# Antibody Fv designs against the Planctomycetaceae IS66 family insertion sequence element accessory protein TnpB

Target (unprefixed residues): MIGLSRAMRVFVCTVPTDMRRSFDGLFGMAEQLMKQDPLSGHLFVFRNRNRDRLKLMYWDKDGMAIWYKCRAKGGFQLTTDLHPSDEKQKSAEITIDELSLLLGGIDSLR

Starting Fv (H: heavy, L: light, each numbered sequentially): VH: EVQLQQSGAELVKPGASVKLSCTASGFDITKHYTHWVKQRPEQGLEWIGRIFLMVRYTKYDPKFQGKATITADTSSNAAYLQLSSLTSEDTAVYFCAREDKGPLYWGQGTLVTVSS VL: DIVLTQSPASLAVSLGQRATISCRASESVYLNGNNLLHWYQQKPGQPPKLLIYRASNLESGIPTRFSGSGSRTDFTLTINPVEADDVATYYCQQALVWSYAFGGGTKLEIK

Computed backbone of the complex, before any changes:
């Protein structure tokens, strides 16, 4: 289970992500597209174009971890969908509470 | 106790390649960024690139793509810098450095001299 | 890429006086609440040595006469009072993860 803390910041990549990307690919996206340090202790969220698959990449004590889920029904709904970034914004921050709702299948707009 | 020990000075001919080593003691090199930095005689510092071996991710300054190759080896707890197609412009001291929460902590440097 | 411009290129200061070295970045180096700008001291034949990290934090073992200030694009290293042991070249470094760069250096001499 992902350990979430109030000190952890959560960044969502607003560019649809190919779920075949693994550690090195997602590391590069966090750095180059999102302009964030993958080793910062923050959590990085990647979603595919169909919005039914989600990867979370984070530092987990002694290594990098990827949490990956394919949702059986519905998609992963993000608050960034209501206010989509234009072509210049490749990253958006969400709250820990928004992430918790997203992972539990609850609408993240709350 | 945390140290980076670099390989000894190299004298090489133009057109050759050289591979420099940087061995870590007191920490696991795969859990840190390891940087390489060039300093020509009487000149400033030039960032070459870095590696994070745990996920096999390297990043280079565009000026060094094609010139420099950064690798690392978990079993030897070491990082390496390979320089190809050497010219007189590659004559420099090459430093490796460990990044620890942002700033760099440096090895002693390796002098590479390219002379015909 | 972010360019760091240090001034002056060289500086001569009397013992006991204040030295001020400037570093200007072409773009902000502020990320997630931190200015990712570091200062190093380098003496001939030696590797650089960390003095100040994240703009204003003094590295352990560095004398309190060294201090850093500034934000986003404009940064200052101050040495007060200057001592003979401070003869060196000083470099600023920006450490944004997607781009690393060093300033051109400032050589400090005793007048």
């Amino acid at each position: 289970m992902i350990g979430l803390s109030r000190a952890m910041r959560v960044f969502v990549c607003t560019v649809p992500t190919d779920m075949r990307r693994s550690f090195d690919g997602l590391f590069g996206m966090a750095e180059q597209l999102m302009k964030q340090d993958p080793l910062s202790g923050h959590l990085f969220v990647f979603r595919n174009r169909n919005r039914d698959r989600l990867k979370l990449m984070y530092w987990d004590k002694d290594g990098m971890a990827i949490w990956y889920k394919c949702r059986a029904k519905g998609g992963f709904q993000l608050t960034t969908d209501l206010h989509p970034s234009d072509e210049k914004q490749k990253s958006a921050e969400i709250t820990i509470d928004e992430l918790s709702l997203l992972l539990g299948g609850i609408d993240s707009l709350r | 106790e945390v140290q980076l020990q670099q390989s000894g000075a190299e004298l090489v001919k133009p057109g050759a390649s050289v591979k420099l080593s940087c061995t870590a003691s007191g920490f696991d090199i795969t859990k840190h960024y390891t940087h390489w930095v060039k300093q020509r005689p009487e000149q400033g510092l030039e960032w070459i690139g870095r590696i994070f071996l745990m996920v096999r991710y390297t990043k280079y300054d565009p000026k060094f793509q094609g010139k420099a190759t950064i690798t690392a080896d978990t079993s030897s707890n070491a990082a390496y810098l390979q320089l190809s197609s050497l010219t007189s412009e590659d004559t420099a001291v090459y430093f490796c450095a460990r990044e620890d929460k942002g700033p760099l902590y440096w090895g002693q440097g390796t002098l590479v001299t390219v002379s015909s | 890429d972010i360019v760091l411009t240090q001034s002056p290129a060289s500086l001569a200061v009397s013992l006991g006086q204040r030295a001020t070295i400037s570093c200007r970045a072409s773009e902000s180096v502020y990320l997630n609440g931190n200015n990712l700008l570091h200062w190093y001291q380098q003496k001939p034949g030696q590797p650089p040595k960390l003095l100040i990290y994240r703009a204003s934090n003094l590295e352990s073992g560095i004398p309190t006469r060294f201090s850093g200030s500034g934000s986003r694009t404009d940064f200052t290293l101050t040495i007060n009072p200057v001592e003979a042991d401070d003869v060196a070249t000083y470099y600023c470094q920006q450490a944004l993860v997607w781009s690393y760069a060093f300033g051109g250096g400032t050589k400090l001499e005793i007048k």

None of these binders was made or assayed; all structures and binding effects are predictions.

## H:R50→E

The swap H:R50→E was predicted to be strongly destabilizing for binding. In CDR-H2, arginine had formed a salt bridge with E31 on a target helix. Glutamate could not be placed with confidence, but it probably turned that attraction into repulsion. The starting design was kept.

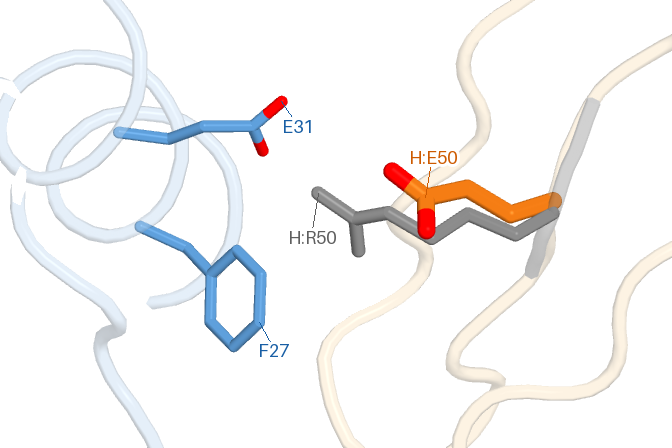
H:R50→E, overlaid on the earlier pose near F27 and E31, with the old side chain gray, the new one orange and target residues blue. The close-ups each come from a single predicted structure, whose polar contacts are dashed; some don't hold up in repeat predictions, and the text doesn't count them.

## L:L31→Y

Following L:L31→Y, the target was expected to be bound better than by the starting design. This CDR-L1 leucine had only grazed K35 and Q36. Tyrosine packed against Q36 and D37 and hydrogen-bonded to Q36 and the D37 backbone, so its ring and hydroxyl seemed to suit this polar loop. Elsewhere, H:Y33 switched its hydrogen bond from D37 to E31, and L:N32 gained one to H42. This became the best design so far.

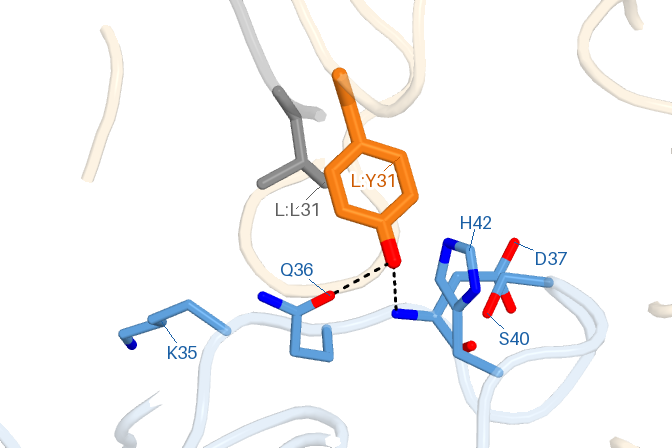
L:L31→Y beside K35, Q36 and D37.

## L:W98→D

Predicted affinity after L:W98→D stood below that of the best design so far. The CDR-L3 tryptophan had rested against K35 and Q36. Aspartate made a salt bridge with K35 but lost Q36, and the charge pair apparently could not replace the broad ring. Tryptophan stayed.

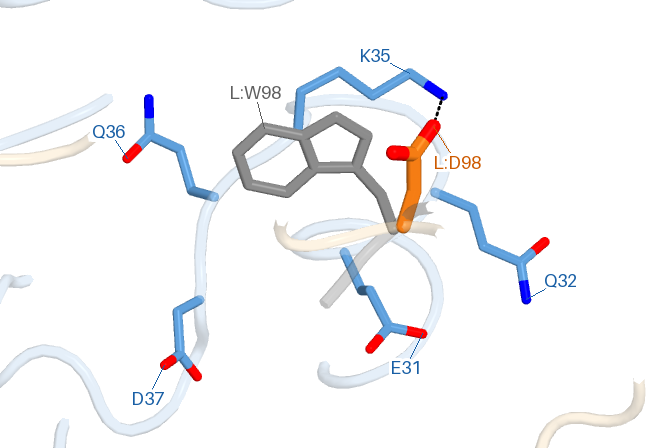
L:W98→D beside K35 and Q36.

## L:Y31→R

After L:Y31→R, the binder was predicted to bind more loosely. Arginine gave up tyrosine's packing and hydrogen bonds at Q36 and D37, making only a hydrogen bond to the K35 backbone. Its charge found no salt bridge with D37, and the swap was dropped.

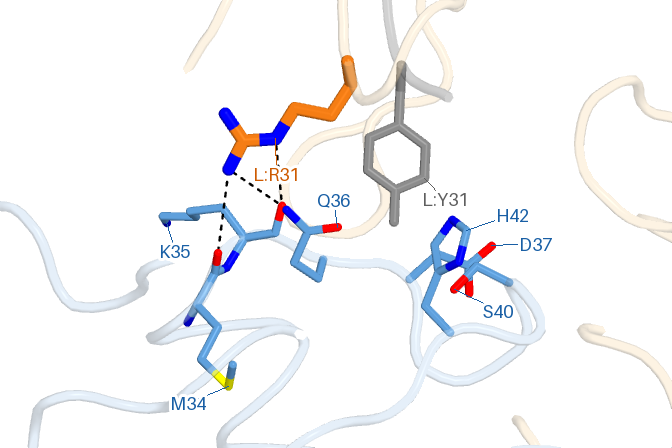
L:Y31→R along K35, Q36 and D37.

## H:V55→Y

Given H:V55→Y, the binder was expected to bind the target worse. Valine in CDR-H2 had sat against the hydrophobic F23, F27 and M64. Tyrosine kept these, reached D24 and hydrogen-bonded to the M64 backbone. The contacts did not explain the loss, though the larger ring may have fitted awkwardly. Valine was retained.

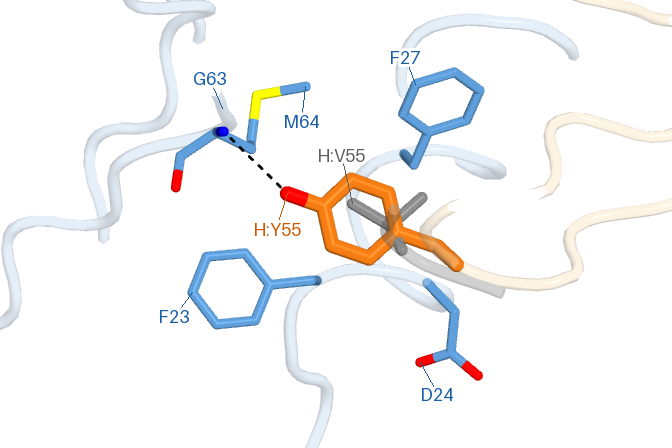
H:V55→Y among F23, D24, F27 and M64.

## H:K59→S

The swap H:K59→S was computed to be roughly neutral for binding. The CDR-H2 lysine had leaned on Q32, whereas the shorter serine made no lasting contact with the target. That packing therefore seemed to contribute little. The best design so far was unchanged.

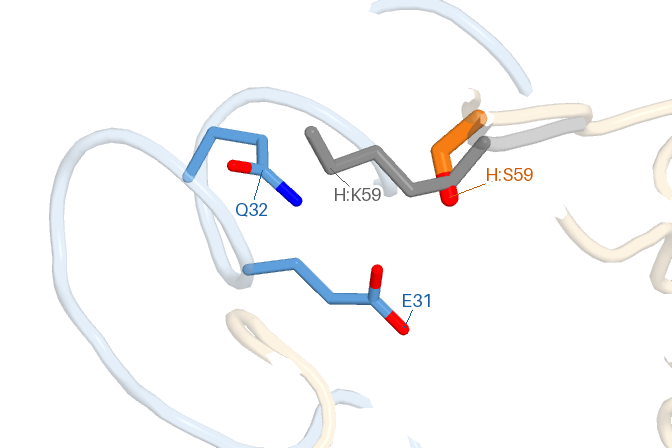
H:K59→S near E31 and Q32.

## L:Y31→S

Following L:Y31→S, the target was expected to be bound worse than by the best design so far. Serine only brushed K35, losing the contacts with Q36 and D37, and L:N32 lost its hydrogen bond to H42. A hydroxyl without the ring was probably too short to reach along the loop, so tyrosine stayed.

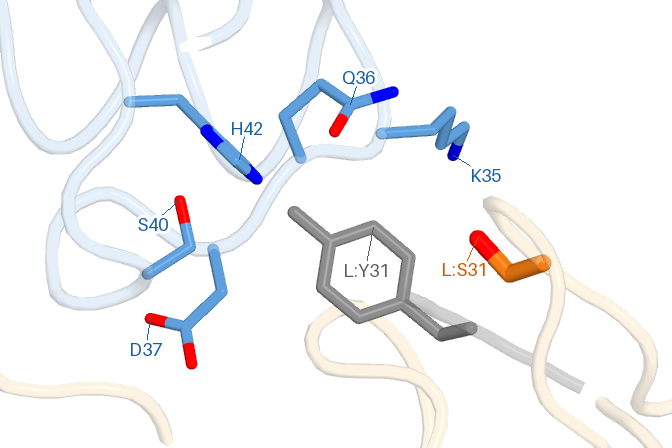
L:Y31→S beside K35, Q36 and D37.

## H:F52→Y

Predicted affinity after H:F52→Y stood about level with that of the best design so far. Phenylalanine in CDR-H2 had touched F27, L39 and the target's W59. Tyrosine held the first two and lost W59, suggesting that either ring served this hydrophobic patch. The swap was not carried forward.

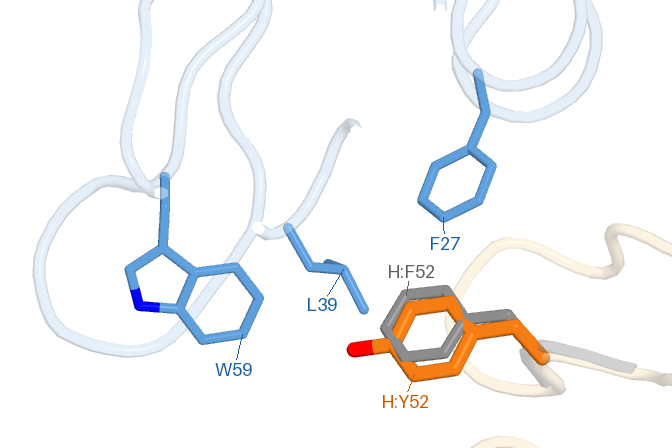
H:F52→Y against F27, L39 and W59.

## H:Y33→T

After H:Y33→T, the binder was predicted to bind much as before. The CDR-H1 tyrosine had packed against F27 and L39 and hydrogen-bonded to E31, while threonine had no steady partner. The contacts did not explain why losing so much cost so little. Tyrosine remained.

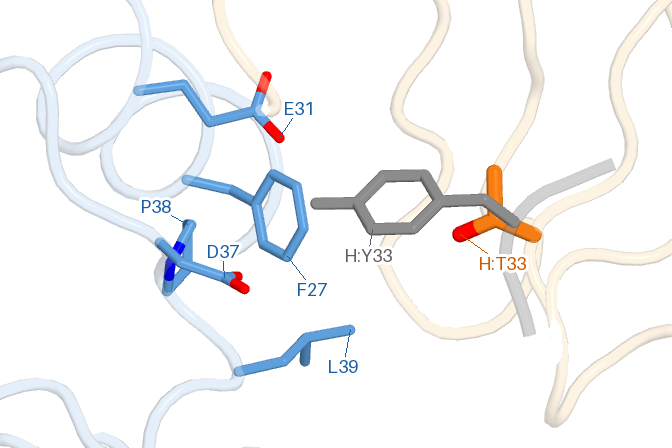
H:Y33→T near F27, E31 and L39.

## H:R50→K

Given H:R50→K, the binder was expected to bind the target better. Lysine formed a salt bridge with E31, just as arginine had, so the contacts left the gain unexplained. Its smaller charged group may simply have fitted more easily. This design, which also carried L:Y31, became the best so far.

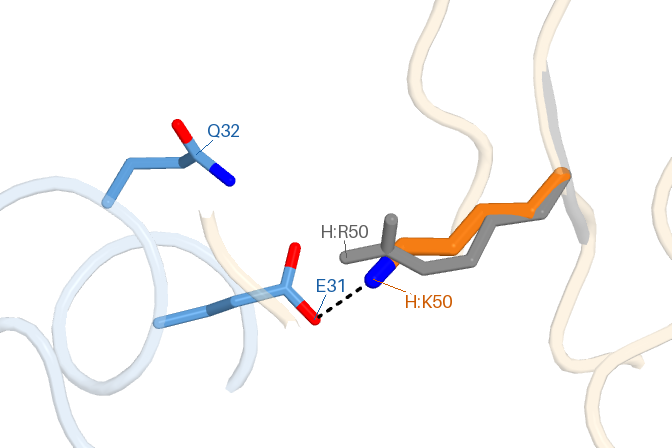
H:R50→K near E31 and Q32.

## H:K59→Y

The swap H:K59→Y was predicted to be about neutral for binding. Tyrosine kept lysine's packing against Q32 and added a hydrogen bond to it. Together with the serine result, this suggested that contact with Q32 from here mattered little. Lysine was kept.

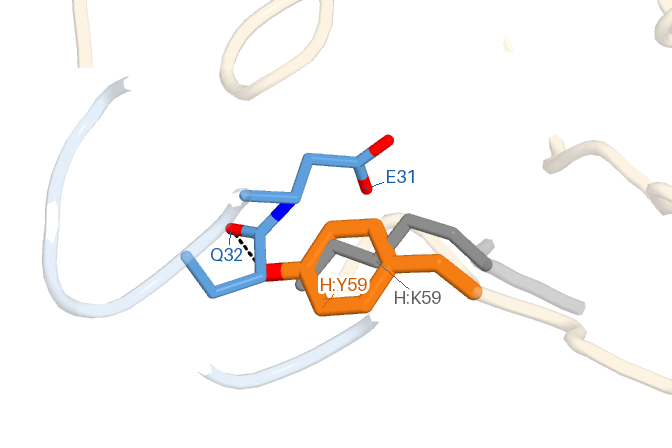
H:K59→Y near E31 and Q32.

## L:N32→L

Following L:N32→L, the target was expected to be bound about as well as by the best design so far. Asparagine in CDR-L1 had hydrogen-bonded to H42; leucine could not, and only skimmed R9, F11, S40 and H42. The hydrogen bond appeared dispensable, but the swap was not adopted.

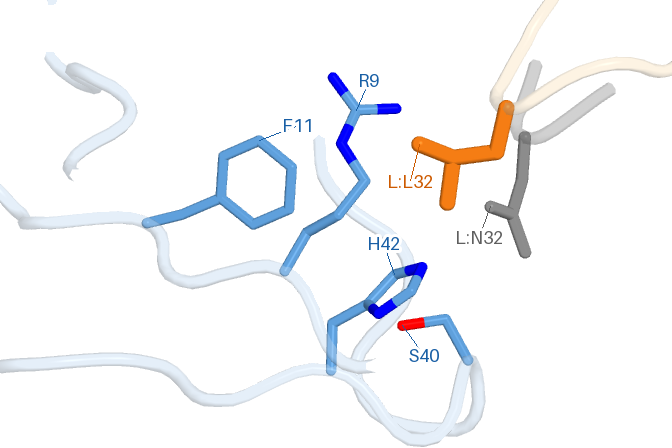
L:N32→L near R9, F11, S40 and H42.

## L:W98→T

Predicted affinity after L:W98→T stood far below that of the best design so far. There, tryptophan had spanned E31, Q32, K35 and Q36. Threonine reached only K35, and L:Y31 lost its packing against D37. As with aspartate, a small side chain seemed unable to cover the stretch from helix to loop. Tryptophan stayed.

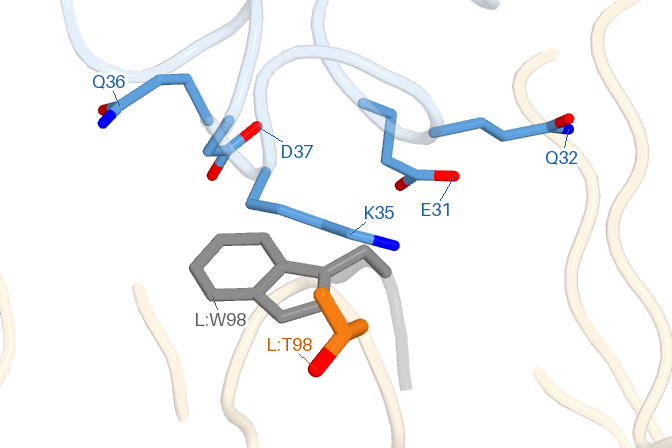
L:W98→T beside E31, Q32, K35 and Q36.

## H:F52→Y

After H:F52→Y, this time with H:K50 present, the binder was again predicted to bind much as before. Tyrosine once more kept F27 and L39 and lost W59, with no evident benefit from its hydroxyl. Phenylalanine was retained.

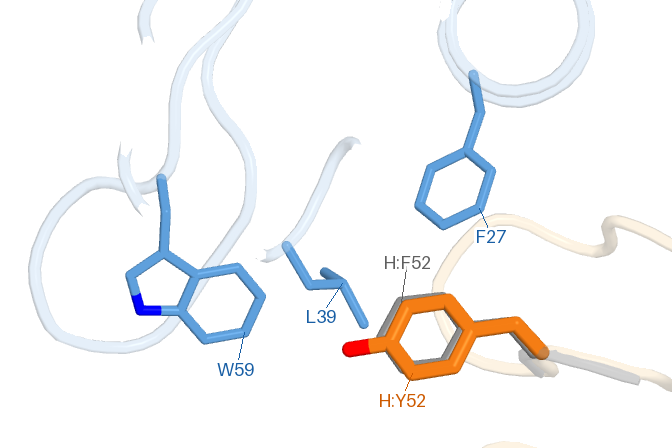
H:F52→Y with F27, L39 and W59.

## H:Y57→R

Given H:Y57→R, the binder was expected to bind the target far worse. This CDR-H2 tyrosine had lain against F27, G28 and E31 and hydrogen-bonded to E31. Arginine kept only F27 and formed no salt bridge, while several light-chain contacts were also lost. A flat ring probably suited the helix surface left open by glycine better than a flexible, charged chain. The swap was dropped.

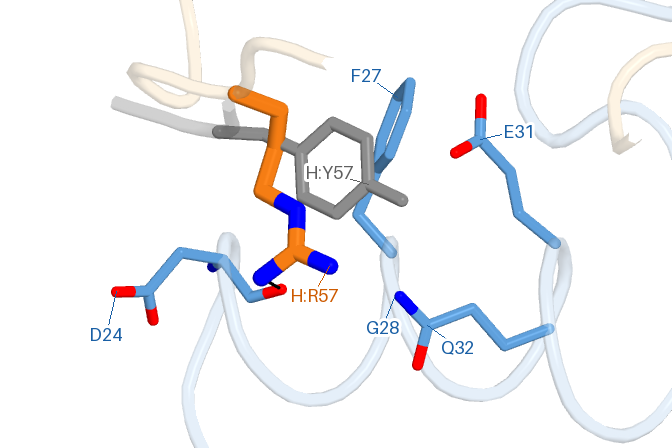
H:Y57→R along F27, G28 and E31.

## L:N32→G

The swap L:N32→G was computed to be roughly neutral for binding. Glycine lost the hydrogen bond to H42 and made no persistent contact, which, like the leucine result, suggested a tolerant position. Asparagine remained.

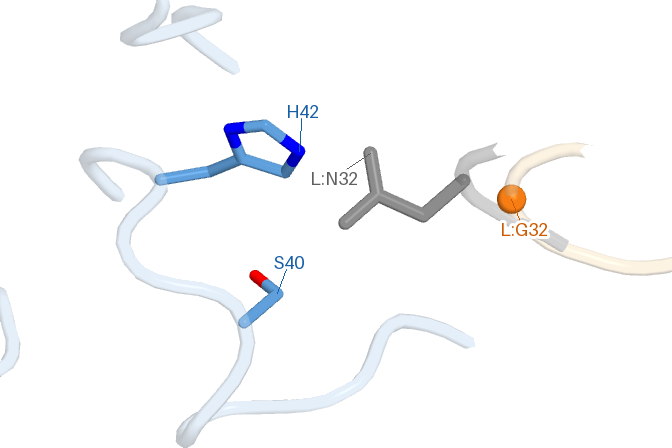
L:N32→G near S40 and H42.

## H:Y33→R

Following H:Y33→R, the target was expected to be bound better than by the best design so far. Tyrosine had touched F27 and L39 and hydrogen-bonded to E31. Arginine kept L39 and formed salt bridges with both E31 and D37. Since threonine had changed little, the gain probably came from pairing a positive charge with these two acids. It came even though H:Y57 lost contact with E31 and H:F52 with W59. The swap was kept.

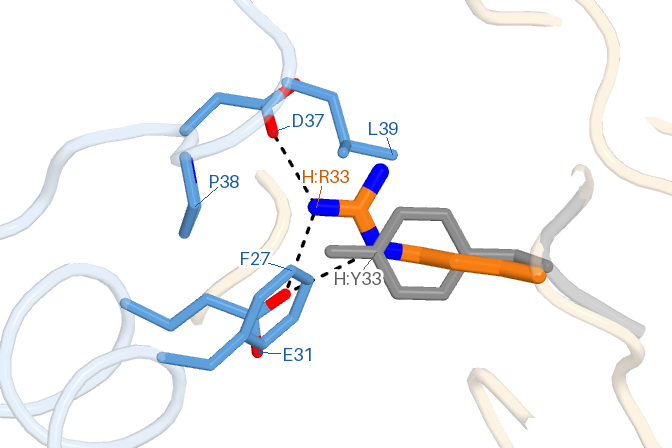
H:Y33→R among F27, E31, D37 and L39.

## The resulting design

The best design overall carried L:L31→Y, H:R50→K and H:Y33→R. It was predicted to bind far better than the starting Fv, with a confidently modelled interface.

Final sequence: VH: EVQLQQSGAELVKPGASVKLSCTASGFDITKHRTHWVKQRPEQGLEWIGKIFLMVRYTKYDPKFQGKATITADTSSNAAYLQLSSLTSEDTAVYFCAREDKGPLYWGQGTLVTVSS VL: DIVLTQSPASLAVSLGQRATISCRASESVYYNGNNLLHWYQQKPGQPPKLLIYRASNLESGIPTRFSGSGSRTDFTLTINPVEADDVATYYCQQALVWSYAFGGGTKLEIK

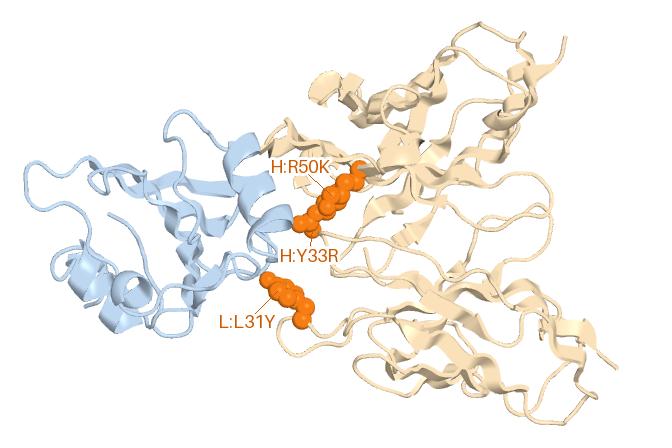
The whole final complex, with the target pale blue, the binder pale orange and side chains that differ from the start as orange spheres.

## What the target wants from a binder

The predictions favored positive charge facing the target's acids: lysine at H:50 for E31, and arginine at H:33 for both E31 and D37. They favored aromatic rings along the helix and the following loop, with H:Y57 on F27 and G28, L:W98 over Q32, K35 and Q36, and L:Y31 packing and hydrogen-bonding at Q36 and D37.

On the hydrophobic patch, they preferred valine to tyrosine at H:55, against F23, F27 and M64, and accepted phenylalanine or tyrosine at H:52, against F27 and L39. H:59 and L:32 tolerated the swaps tried.

The predictions argued against glutamate at H:50, small side chains at L:31 or L:98, and arginine in place of the rings at H:57 or L:31. An added hydrogen bond or salt bridge did not by itself ensure better predicted binding.